# Nanobody design against the NF-kappa-B p100 death domain

The target is the death domain of the human nuclear factor NF-kappa-B p100 subunit.

Target sequence: AGPGLSLGDTALQNLEQLLDGPEAQGSWAELAERLGLRSLVDTYRQTTSPSGSLLRSYELAGGDLAGLLEALSDMGLEEGVRLLRGPE

Starting nanobody and first template, numbered sequentially along the chain: EVQLVESGGGLVQPGRSLTLSCAASGFTFGLLVMGWYRQAPGKQRELVAAIAGDRTKYADSVKGRFTISRDNAKNSIYLQMNSLRPEDTALYYCAAFDIDTNEIYWGQGTQVTVSS

All structures and binding changes here are computed predictions, not laboratory measurements.

1. The swaps L31Y in CDR1 and A96V in CDR3 leave predicted affinity about the same. The binder's Leu31 rests against target Thr43 and its Ala96 grazes target Leu60, but neither larger replacement keeps a steady contact. Binder Leu32 now reaches target Leu40, Thr43 and Tyr44, which may offset the loss of Leu40 and Thr43 by binder Ile99. The template is unchanged.

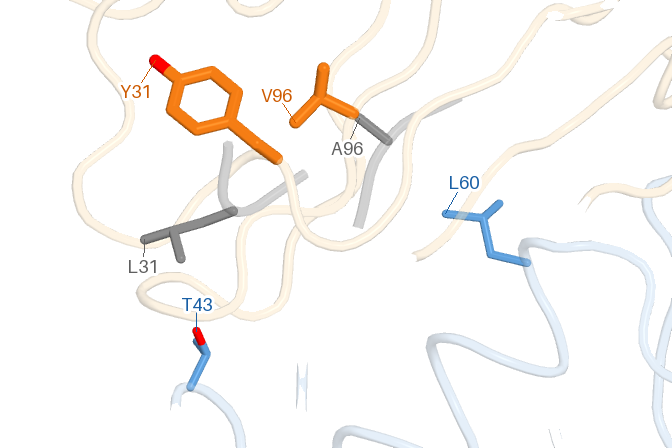
L31Y and A96V with target Thr43 and Leu60, showing old side chains in gray, new ones in orange and target residues in blue. Only one of the repeated predictions is pictured each time, with dashes for its possible hydrogen bonds; the discussion ignores those that don't recur across predictions.

2. With V33I in CDR1 and F97S and N102E in CDR3, the design ranks level with the template, which stays. Binder Ile33 covers target Ser57 and Leu60 just as valine does. The Phe97 ring's contact with target Ser53, Arg56 and Ser57 gives way to hydrogen bonds to Arg56 from binder Ser97 and the Glu102 backbone. These polar contacts may compensate for the lost packing.

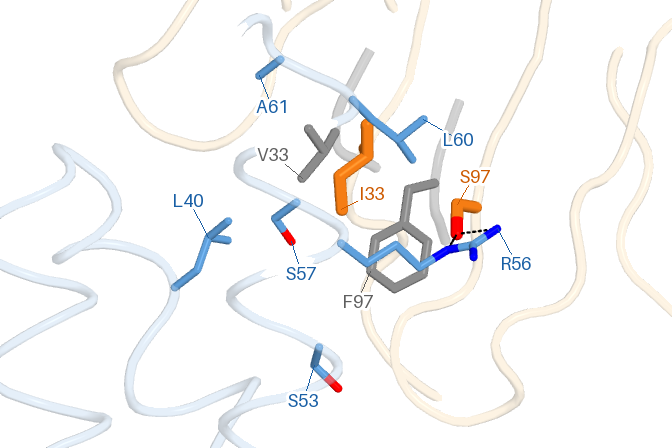
V33I and F97S with target Ser53, Arg56, Ser57 and Leu60.

3. D100L and N102L, both in CDR3, are expected to make little difference to affinity. Binder Leu100 lies against target Thr43, whereas aspartate has no steady partner, and position 102 trades a faint touch on target Arg56 for one on Ser53. A salt bridge also forms between binder Asp54 and target Arg38, yet there is no net benefit and neither swap is kept.

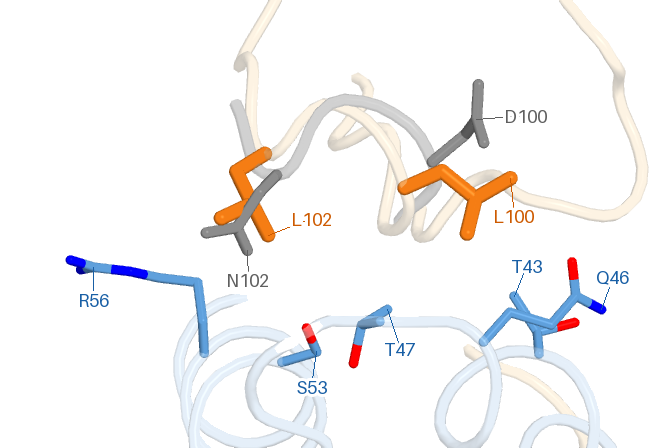
D100L and N102L with target Thr43, Ser53 and Arg56.

4. R55H in CDR2 is predicted to destabilize the complex. The template's Arg55 lies along target Gly36 and Tyr58, a span the shorter histidine may be unable to cover. The variant cannot be placed reliably on the target, so that explanation is tentative. The swap is dropped.

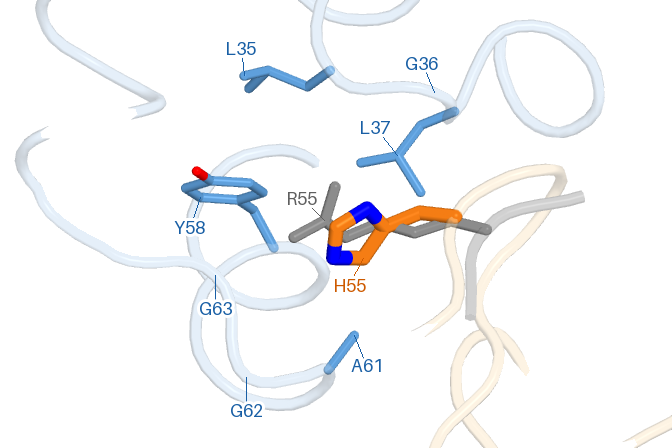
R55H with target Gly36, Leu37 and Tyr58.

5. Predicted affinity decreases with the CDR2 swap D54L, so the template stands. Binder Asp54 only brushes target Gly36 and Ser39, and the leucine variant has no dependable binding geometry. A polar side chain may suit this spot better, but such light contacts do not explain the loss.

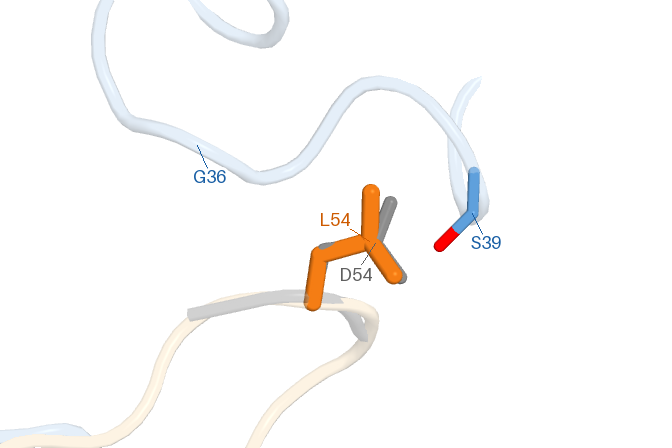
D54L with target Gly36 and Ser39.

6. K57L, also in CDR2, ranks lower and is discarded. Binder Lys57 sits against Gly62 in a target loop, while the placement of the variant is uncertain. A branched aliphatic side chain may fit there less well than flexible lysine, at least in this template.

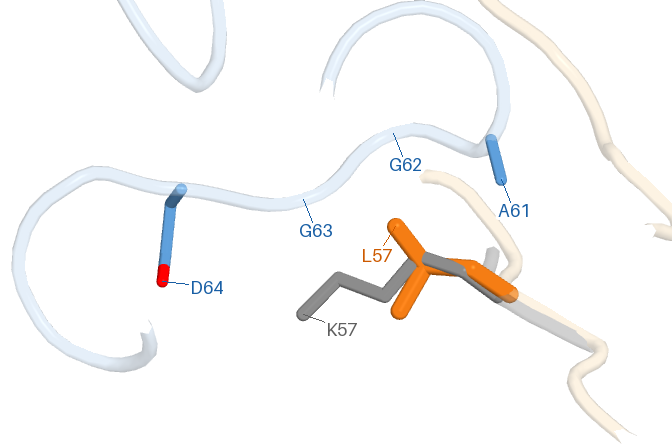
K57L with target Ala61, Gly62, Gly63 and Asp64.

7. Combining G30S in CDR1 with A50W and R55Y in CDR2 is expected to reduce affinity. In the template, Gly30 skims target Leu40, Ala50 meets target Ala61, and Arg55 reaches target Gly36 and Tyr58. Tryptophan may crowd the space that alanine fills, but the variant's position is unclear and no single swap can be blamed. None is kept.

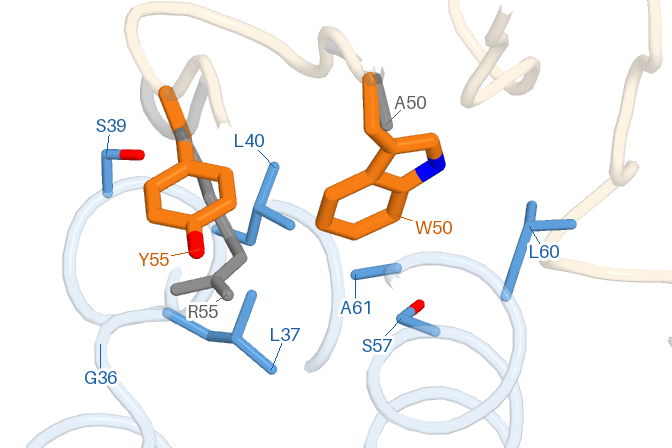
R55Y and A50W, with the old binder laid onto the new pose, near target Gly36, Leu37, Leu60 and Ala61.

8. This step makes F29S in CDR1, D54S in CDR2 and I104T in CDR3, and it ranks lower. Of the original binder residues, Asp54 lightly touches target Gly36 and Ser39, while the others have no lasting contact. No trustworthy complex emerges, so the cause could be either the missing aspartate or weaker hydrophobic support for the binder's loops. The template stays.

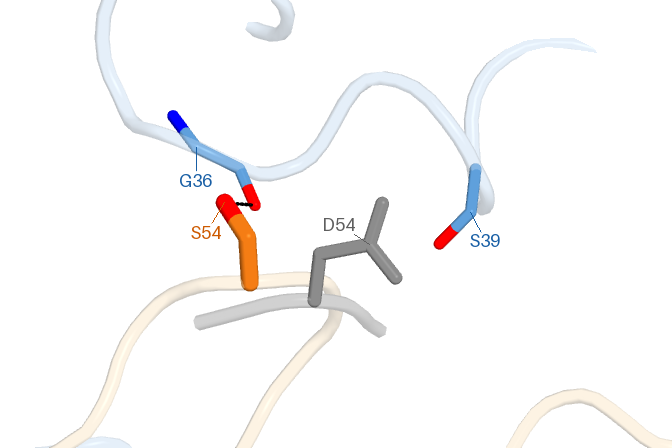
D54S with target Gly36 and Ser39.

9. Predicted affinity holds steady with A95L and F97S in CDR3, and neither is adopted. Binder position 95 loses its faint contact with target Leu60. Ser97 gives up the ring's hold on target Ser53, Arg56 and Ser57 and merely grazes Leu60, while binder Asn102 settles against Arg56. As in step 2, the ring appears dispensable.

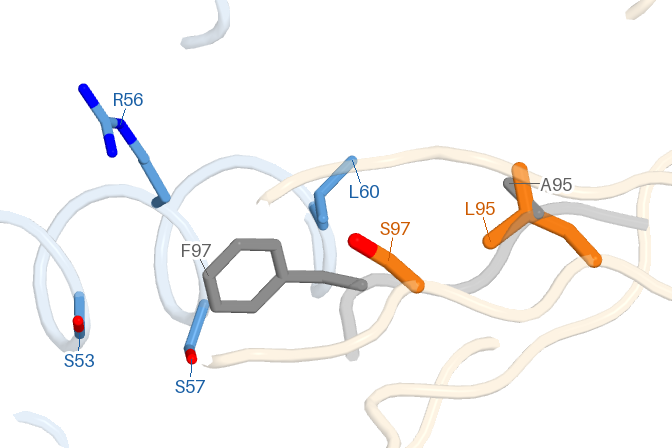
F97S and A95L with target Ser53, Arg56, Ser57 and Leu60.

10. A50E in CDR2 with N102Y in CDR3 is predicted to destabilize the complex, and both are dropped. The template's Ala50 contacts target Ala61, and its Asn102 just reaches target Arg56. Burying a charge beside the Ala61 methyl group could be costly, but the variant's geometry is unreliable and the tyrosine may also contribute.

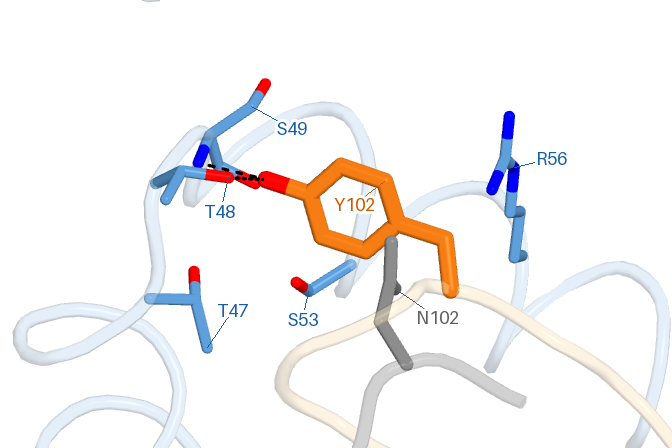
N102Y with target Thr47, Thr48, Ser53 and Arg56.

11. The CDR2 pair A50Y and R55K ranks lower, leaving the template in place. The new complex is too uncertain to show what becomes of the contacts with target Ala61, Gly36 and Tyr58. Steps 7, 10 and 11 together suggest limited room at binder position 50, although each includes other swaps.

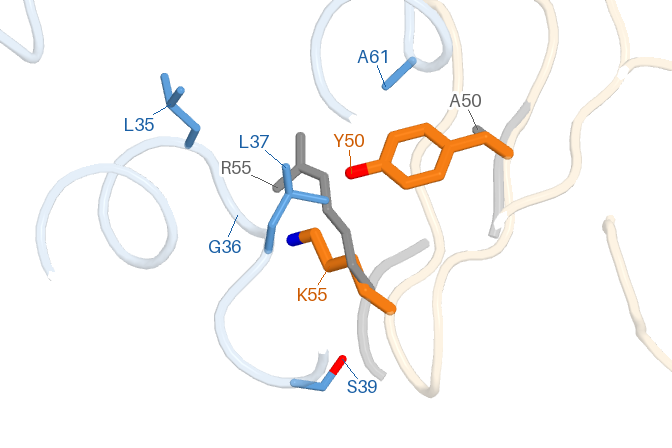
R55K and A50Y, with the old binder laid onto the new pose, near target Gly36, Leu37 and Ala61.

12. L32F in CDR1 and K57N in CDR2 are together expected to enhance affinity, and this design becomes the template. Binder Asn57 contacts target Ala61 as well as Gly62, which lysine already touches, whereas position 32 has no steady partner before or after. The binder shifts, moving Ile99 off target Leu40 and onto Ser53. Binder Asp100 meets target Thr47 and hydrogen-bonds to the Thr48 backbone. The gain may come from this repositioning, but it cannot be assigned to either swap.

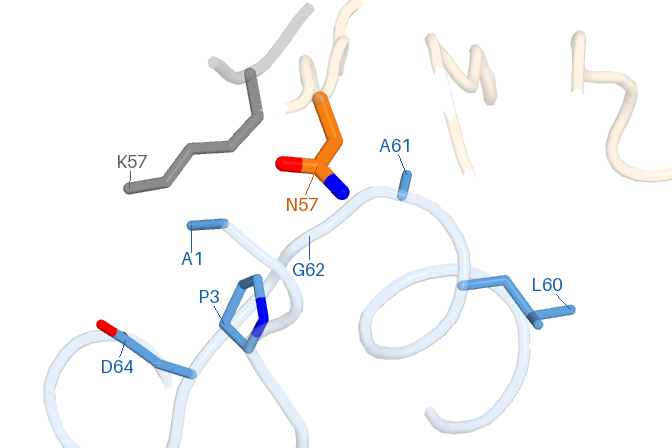
K57N with target Leu60, Ala61 and Gly62.

13. With R55E in CDR2 and F97L and N102L in CDR3, predicted affinity increases greatly, and all three swaps enter the template. Binder Phe97, which by now rests on target Leu60, gives way to a leucine against target Arg56 and Ser57. Leu102 covers target Gly52, Ser53 and Arg56, where asparagine only brushes Arg56. The leucines plausibly suit this helix because its small residues and the arginine's hydrocarbon stem offer a surface for close packing. Binder Glu55 just skims target Gly36, giving up arginine's broad contact with Leu35, Gly36, Leu37 and Tyr58. The pose shifts again, and binder Phe32 settles on target Leu40 and Thr43 as Leu31 lets go. Each swap's share is unknown, and N102L brings no gain in the combination of step 3.

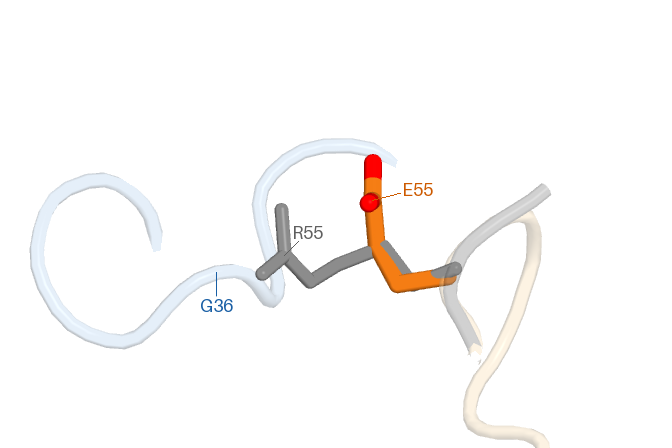
R55E, with the old binder laid onto the new pose, near target Gly36.

14. N57F in CDR2 ranks slightly higher and is kept. Binder Asn57 hydrogen-bonds to the backbone of target Ala61, and phenylalanine exchanges that bond for nonpolar contact with Leu37 and Ala61. Binder Glu55 closes in on target Gly36 and Leu37, and framework Leu47 reaches target Gly62, while binder Phe29 leaves target Thr47. Since leucine at position 57 ranks lower in step 6, the benefit may depend on the ring's shape or the shifted pose more than on hydrophobicity alone.

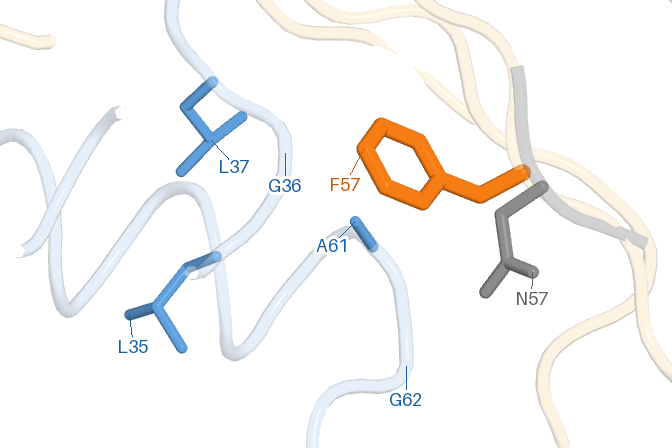
N57F with target Gly36, Leu37, Ala61 and Gly62.

The best design overall comes from step 14 and carries L32F, R55E, K57F, F97L and N102L. It ranks far higher than the start, and its interface is predicted with moderate confidence.

Final sequence: EVQLVESGGGLVQPGRSLTLSCAASGFTFGLFVMGWYRQAPGKQRELVAAIAGDETFYADSVKGRFTISRDNAKNSIYLQMNSLRPEDTALYYCAALDIDTLEIYWGQGTQVTVSS

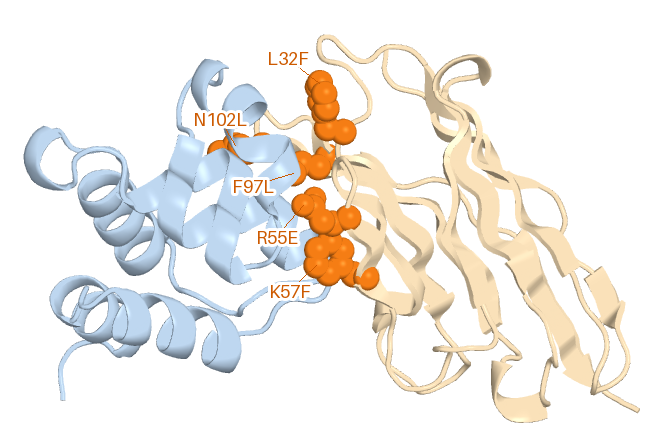
The whole final complex, with the target in pale blue, the binder in pale orange and side chains that differ from the start as orange spheres.

The predictions favor a binder that lays nonpolar side chains along the target helix from Gly52 to Ala61. Binder Leu97 and Leu102 flank target Arg56, Val33 covers target Ser57 and Leu60, and Ala50 and Leu47 meet target Ala61. Framework Tyr37 adds hydrogen bonds to the backbone of target Glu59 and Leu60. Aromatic rings suit the neighboring patches, with binder Phe32 on target Leu40 and Thr43, and Phe57 on target Leu37 and Ala61.

At the edges, the predictions favor polar side chains able to form hydrogen bonds. Binder Glu55 bonds to target Ser39 and the backbone of Arg38 and Ser39, while Asp54 engages Ser39 through its own backbone. Binder Asp100 bonds to target Thr48, beside Ile99 on target Thr47.

The predictions argue against leucine at binder position 54 and, in the starting template, histidine at 55 or leucine at 57. Bulky or charged residues at 50 also look unfavorable, though they appear only alongside other swaps. The larger predicted gains come from combined swaps that shift the pose, so these preferences are best applied as a set.